# Fitting a nanobody to a bacterial CBS domain protein

The target is a bacterial CBS domain-containing protein, with this sequence: MMLSTTVTVRQILEQKGTAAHAVAPTVSVLDALTLMAKQDIGSVLVIENERLVGIFTERDYARKLALKGLTSRDATVGDLMTPNVCTVTPTHTIEAVMNIMTENRFRHLPVVEHGRIAGIVTIGDVVKAVIDLQEKTINHLSNYIAGDLTT

The binder is a nanobody, which starts as: EVQLVESGGGLVQPGGSLRLSCAASGFTFSNFGMGWFRQAPGQEREFVALISGNGGSTDYSDSAKGRFTISRDNAKNTVYLQMNSLKPEDTGVYFCAAIGYRPVGGTFEERYYWGQGTQVTVSS

The two are predicted to dock like this:
């Protein structure tokens, strides 16, 4: 049996769940961080005028707030977010996603399908998918070798 | 304000074709997914087709696959539905839709914006 080795964003979302958290750009950085801590997530989508306008990450907070001398109560998500972030679709392969993340130094990408928000994929999700795929390949080869030896 | 105006409906014989148009204004058209839905008399509004903002991805209902094609022209702020091999069960009012989002309680909800609809009647 030949192994199919292509993993897609759809498969990642099926395993991790499709829930995506979002805030308006006027939400304070403190409130966004509180949401992220409560939900144990590293990013939230930013929605303004009924559209996805960006993503706000813990990395945005760490890099931008501290360097600007602002407090998390005084800054808004709109002040610190990554605007106009590149999106991917559920049909993207993990290889394509890794290239986008590496070339643009993104760790979180919104997933959009046919103009609809489908979720968020992270570098952690991609790494986990690669590791899981390699483990399955090793197991299939091991079982084939073991079966061959028993005859 | 989001405005969607459908046109191109009419009376057509079974096996015929129609092309529906939807002119959009009041939003950045190229960033929004667009869709077509239909409603037969006494029925609920049902999904027909969706297209992504850049036009690179489409989705169809089972009844539309292979017969209908959704497309868009972002320069004209217009979405189209080419309907071929029409059947009497395709009869209904066809609505153009744009999909928006509202942040609510740390998540979001989808919000559909509808046109007024255009009548399609498939009858001999």
């Amino acid at each position: 049996m030949m192994l199919s080795t292509t993993v897609t964003v759809r498969q990642i979302l099926e395993q991790k769940g499709t829930a995506a958290h979002a805030v308006a750009p006027t939400v304070s950085v403190l409130d966004a961080l509180t949401l992220m801590a409560k939900q144990d997530i590293g990013s939230v989508l930013v929605i303004e005028n009924e559209r996805l306008v960006g993503i706000f990450t813990e990395r945005d907070y760490a890099r931008k707030l501290a360097l600007k001398g602002l407090t998390s109560r005084d800054a808004t998500v709109g002040d610190l977010m990554t605007p106009n972030v590149c999106t991917v679709t559920p049909t993207h392969t993990i290889e394509a996603v890794m290239n986008i993340m590496t070339e643009n130094r993104f760790r979180h990408l919104p997933v959009v399908e046919h103009g609809r928000i489908a979720g968020i994929v992270t570098i952690g999700d991609v790494v986990k998918a690669v590791i899981d795929l390699q483990e399955k390949t090793i197991n299939h080869l091991s079982n084939y070798i073991a079966g061959d030896l028993t005859t | 304000e989001v405005q969607l105006v459908e046109s191109g409906g009419g009376l057509v014989q079974p096996g015929g074709s129609l092309r529906l148009s939807c002119a959009a204004s009041g939003f950045t058209f190229s960033n929004f997914g667009m869709g077509w839905f239909r409603q037969a008399p006494g029925q609920e509004r049902e999904f027909v087709a969706l297209i992504s903002g850049n036009g690179g991805s489409t989705d169809y209902s089972d009844s539309a696959k292979g017969r209908f094609t959704i497309s868009r022209d972002n320069a004209k702020n217009t979405v189209y539905l080419q309907m071929n091999s029409l059947k009497p069960e395709d009869t209904g009012v066809y609505f153009c839709a744009a999909i928006g989002y509202r942040p609510v309680g740390g998540t979001f909800e989808e919000r559909y914006y509808w046109g007024q609809g255009t009548q399609v009647t498939v009858s001999s």

Numbering runs sequentially along each chain, without an antibody scheme. The site on the target includes A20 to A24, strand residue I47, the N49–E50 loop, and H114 to I117.

All structures and binding outcomes here are computer predictions, not measurements. Each variant is built on and compared with the template, the best design so far.

## CDR3 and the target's strands

Binder S57 rests on target H114, while binder Y101 packs against target I47, R116 and I117 and hydrogen-bonds to the backbone of E50, G115 and I117. Does a variant with S57->H and Y101->E outperform the template?

It is predicted to underperform badly, and no reliable pose emerges. Replacing a well-packed ring with a charge is a likely cause, though the two mutations cannot be separated.

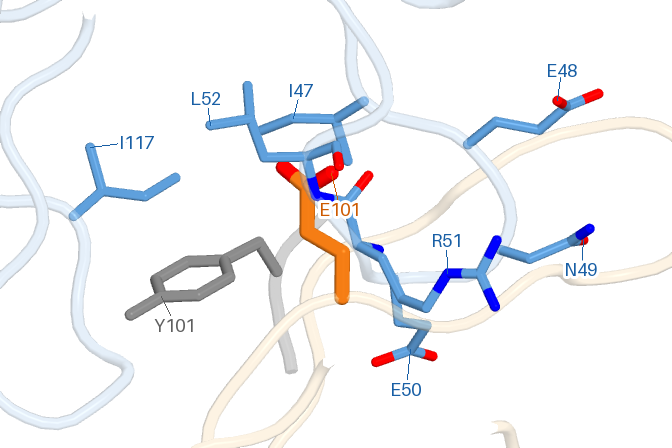
Y101->E is laid onto the earlier pose, with the old side chain gray, the new one orange, and target residues including I47, E50 and I117 blue. These views use one predicted model apiece and draw its polar contacts as dashes; some don't hold up in repeat predictions, and the text doesn't count them.

Binder F108 lies on target A20, A22, I47 and I117. Does F108->R weaken or strengthen the association?

It greatly weakens the predicted association, leaving the nanobody's placement uncertain. These target side chains are all nonpolar and probably cannot compensate arginine for leaving water.

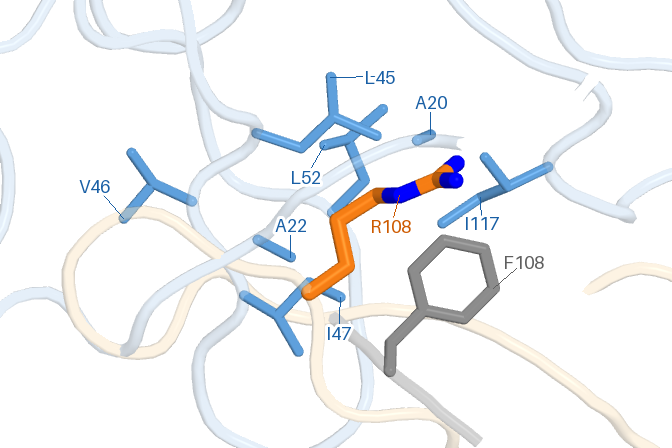
F108->R is overlaid on the earlier pose beside target A20, A22, I47 and I117.

Binder Y112 only grazes target R116. Does Y112->E enhance binding?

Yes, predicted binding improves, and this variant becomes the template. E112 forms a salt bridge with target R116, and binder N31 gains contact with target N49. The charge pair plausibly contributes more than the loosely touching ring.

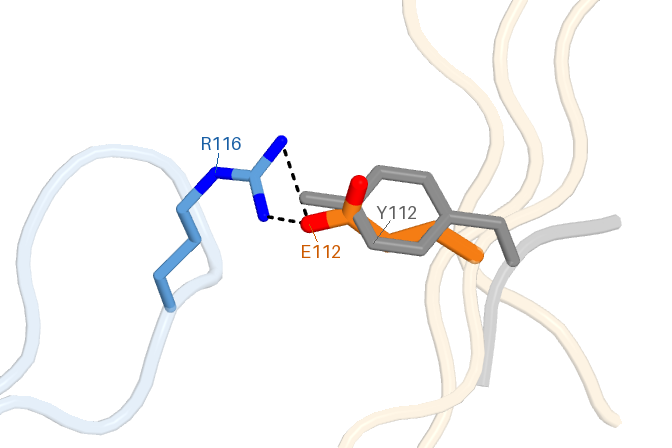
Y112->E is shown with target R116.

Binder P103 sits against target V23, A24 and I47, and binder T107 hydrogen-bonds to the backbone of target A20. What would you expect from P103->V with T107->S?

Expect much weaker binding, with no dependable pose. Serine keeps a hydroxyl, so suspicion falls on losing proline's rigid ring, but neither mutation is tested alone.

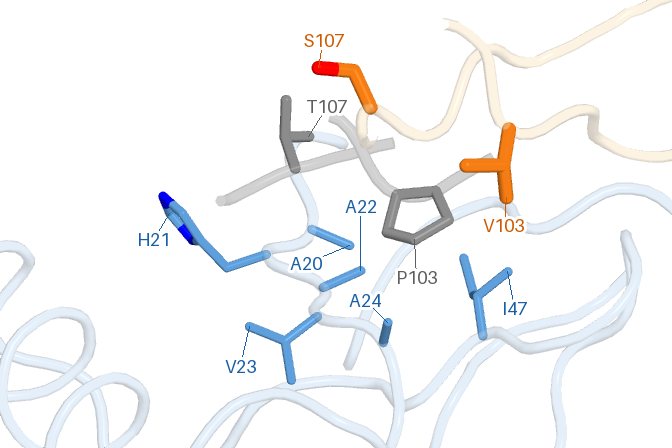
P103->V and T107->S are placed on the earlier pose near target A20 to A24 and I47.

## Around target E50 and R116

Binder G100, in CDR3, makes only glancing contact with target E50. Is binding lost with G100->L?

Yes, computed binding declines steeply, and the model cannot settle on a complex. The loop may need glycine's small size or its unusual backbone freedom.

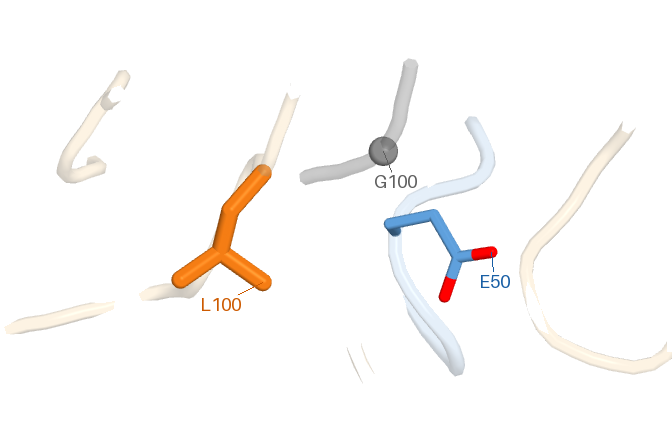
G100->L appears beside target E50.

Binder R102 brushes target I47 and E50, while binder T107 hydrogen-bonds to the target backbone at A20. Does pairing R102->M with T107->L sacrifice binding strength?

Yes, much of the predicted strength goes, along with any credible pose. A positive charge and a hydroxyl disappear together, and either loss could matter.

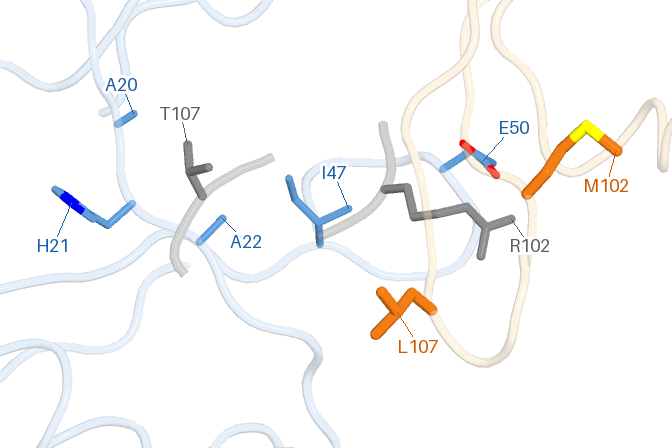
R102->M and T107->L are superposed on the earlier pose near target A20, A22, I47 and E50.

In CDR1, binder N31 touches target N49 and E50; in CDR3, E112 pairs with target R116. Is it fair to say that N31->L with E112->A beats the template?

No, it is predicted to fall far short, with no trustworthy pose. Alanine cannot keep the salt bridge, and leucine may suit the polar loop poorly, but their shares of the damage are unknown.

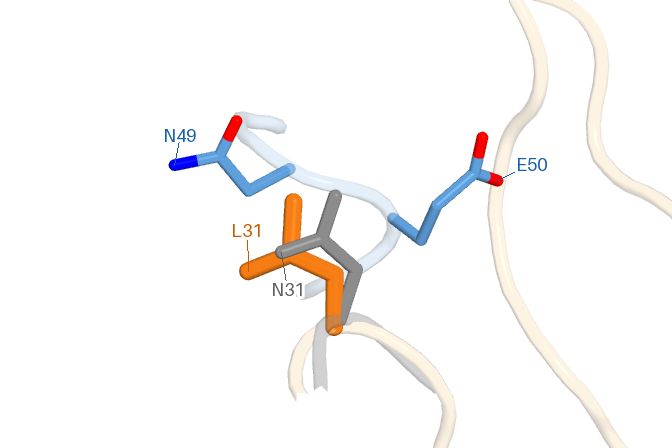
N31->L is laid onto the earlier pose beside target N49 and E50.

Binder Y101 lies against target I47, E50, R116 and I117 and hydrogen-bonds to the nearby target backbone. Does Y101->G tighten or loosen the association?

It loosens the modelled association drastically, and the binding geometry becomes uncertain. This single mutation suggests that the tyrosine side chain is an anchor, although glycine may also make the loop too flexible.

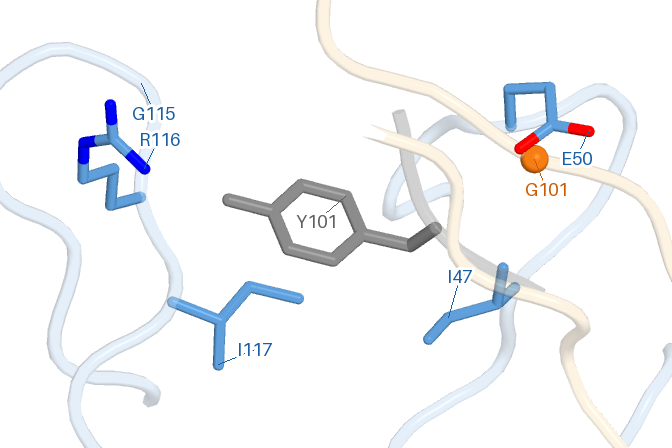
Y101->G is overlaid on the earlier pose among target I47, E50 and G115 to I117.

Binder I99 lightly touches target G115 and R116, as binder R102 does target I47 and E50. Does I99->Q with R102->H improve binding?

No, it sharply reduces predicted binding and yields no convincing pose. Such faint contacts do not explain the drop; one or both residues may help shape CDR3.

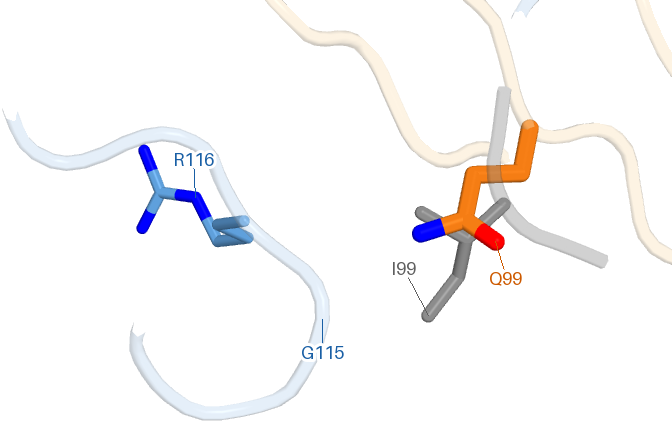
I99->Q is shown with target G115 and R116.

## Along target H114 to I117

Binder L50, in CDR2, just reaches target H114 and G115, and binder E110, in CDR3, forms a salt bridge with target R116. What should you expect from L50->W with E110->Q?

Expect stronger binding, probably; both mutations enter the template. W50 packs against target G115, while Q110 trades the salt bridge for packing on target R116 and a hydrogen bond to the I117 backbone. Binder Y101 loses its own bond to I117 but reaches target R51, and binder I99 settles against R116. The larger ring may fill spare space, though neither mutation can claim the gain alone.

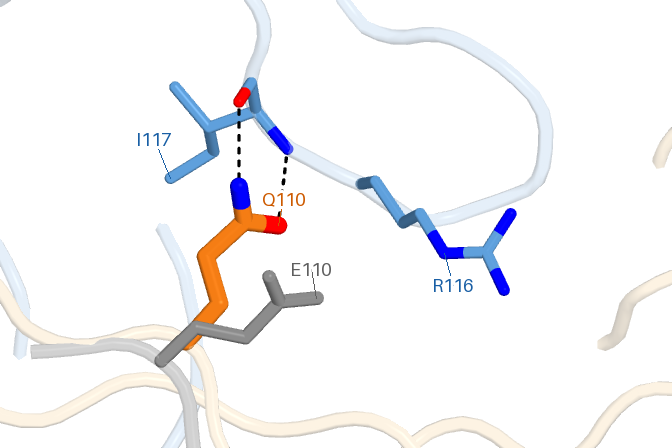
E110->Q appears with target R116 and I117.

Binder Y101 now packs against target I47, R51 and I117, and binder G106 shares a backbone hydrogen bond with target A22. Is binding lost with Y101->E and G106->K?

Yes, predicted binding falls heavily, and no pose is secure. This fits the earlier losses on replacing the tyrosine, although lysine could also disturb the backbone pairing.

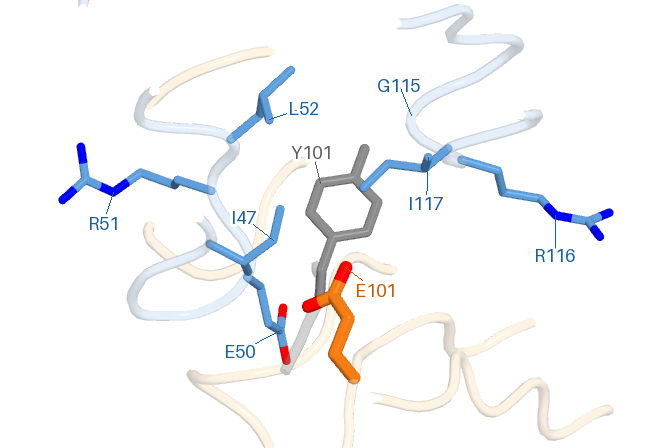
Y101->E is drawn among target residues including I47, E50, R51 and I117.

Binder I99 rests on target G115 and R116. Does I99->Y cost binding strength?

Yes, the computed cost is large. Y99 still packs against target R116 but no longer against G115, and binder R102 loses a salt bridge that it makes with target E50 in the template. The bulky ring may shift the loop, though these contacts alone hardly explain so large a drop.

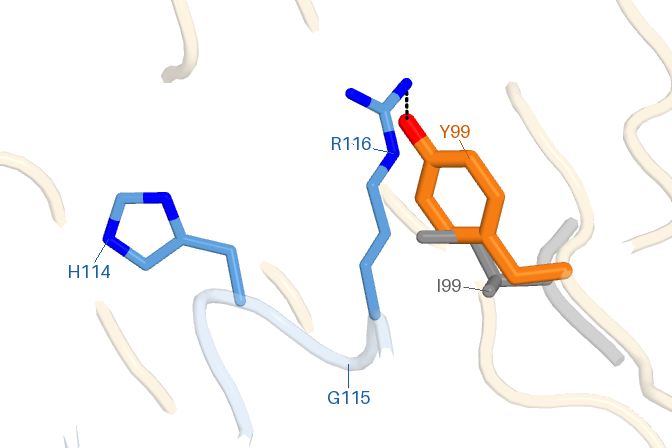
I99->Y is shown beside target H114, G115 and R116.

## The nonpolar patch and the N49–E50 loop

Binder F108 still covers target A20, A22, I47 and I117. Does F108->Y outperform the template?

No, predicted performance is on par, so the template stays. Y108 keeps the packing and hydrogen-bonds to the backbone of target I117. Binder Y101 gains bonds to the target backbone at R116 and I117 but leaves R51, while binder R102 and Q110 lose their links to target E50 and I117, respectively. Gains and losses appear to cancel.

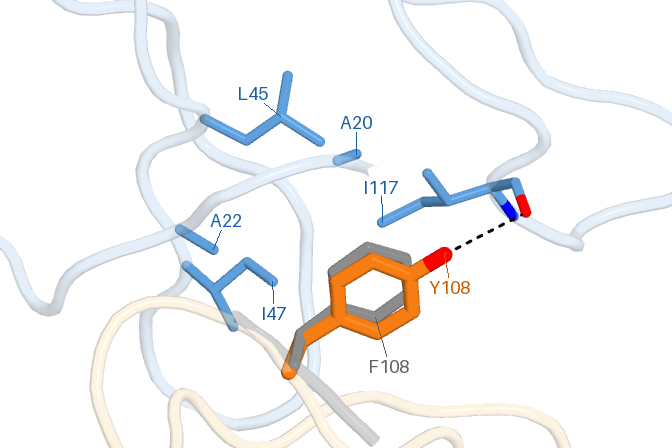
F108->Y appears with target A20, A22, L45, I47 and I117.

Binder G100 scarcely meets target E50. Does G100->H weaken or strengthen the association?

It severely weakens the predicted association, even though H100 packs against target E50 and hydrogen-bonds to it. Binder Y101 loses a backbone hydrogen bond to E50, and binder N31 loses contact with target N49. As with leucine, a side chain here probably disrupts the fit of its neighbours.

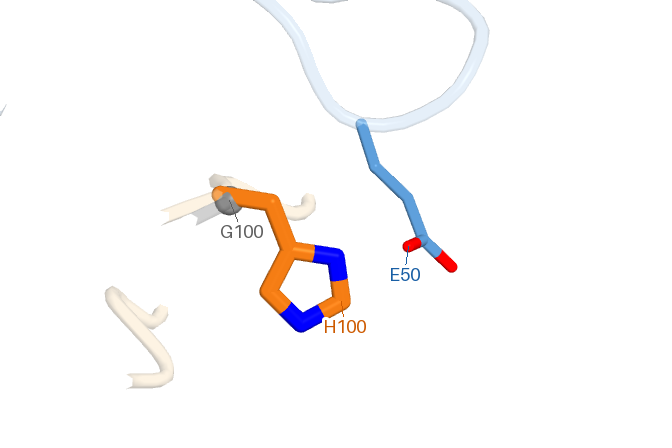
G100->H is drawn next to target E50.

Binder N31 lies against target N49 and E50, and binder F108 against target A20, A22, I47 and I117. Does N31->Q with F108->I enhance binding?

Yes, modelled binding improves, and both mutations are kept. Q31 retains its contacts and adds a hydrogen bond to target N49, while I108 covers the same nonpolar patch. Binder Y101 gains bonds to the target backbone at R116 and I117, binder P103 reaches target A22, and binder T107 loses its bond to target A20. Glutamine's longer reach and isoleucine's compact shape could each help, but their effects are not isolated.

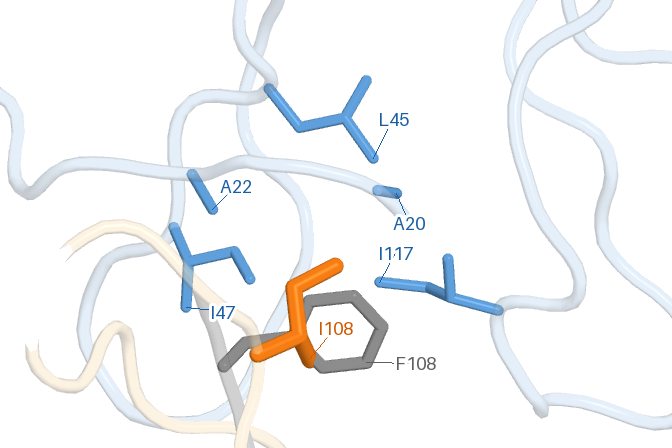
F108->I is shown with target A20, A22, L45, I47 and I117.

## The whole interface

The best design carries N31->Q, L50->W, F108->I, E110->Q and Y112->E, and is predicted to bind far better than the start. Its sequence is: EVQLVESGGGLVQPGGSLRLSCAASGFTFSQFGMGWFRQAPGQEREFVAWISGNGGSTDYSDSAKGRFTISRDNAKNTVYLQMNSLKPEDTGVYFCAAIGYRPVGGTIEQREYWGQGTQVTVSS

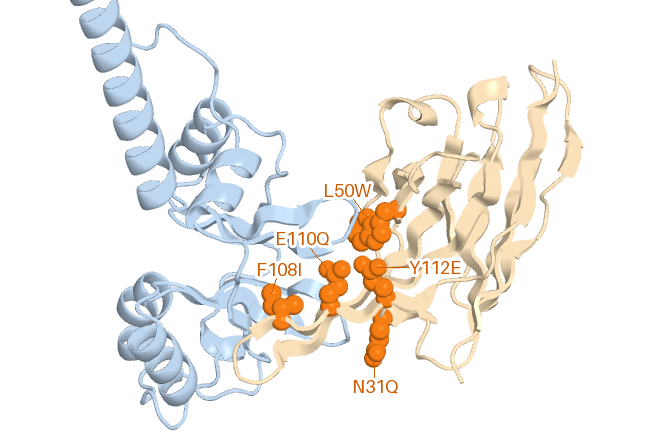
The final complex has the target in pale blue and the binder in pale orange, with side chains that differ from the start as orange spheres.

The predictions favor an interface carried by the binder's CDR3. Tyrosine at 101 combines packing with hydrogen bonds to the target backbone, while P103 and an uncharged, largely nonpolar residue at 108 cover the patch around target A22 and I47. Binder G106 pairs with the backbone alongside. Complementary charges flank this core, with binder E112 facing target R116, and binder R102 and R111 facing target E50. Binder Q31 with I108, and W50 with Q110, are favored as pairs.

On the binder, the predictions argue against replacing Y101, putting arginine at 108, adding bulk at G100, or enlarging I99 to tyrosine. They favor new contacts that leave the fit of CDR3 largely intact.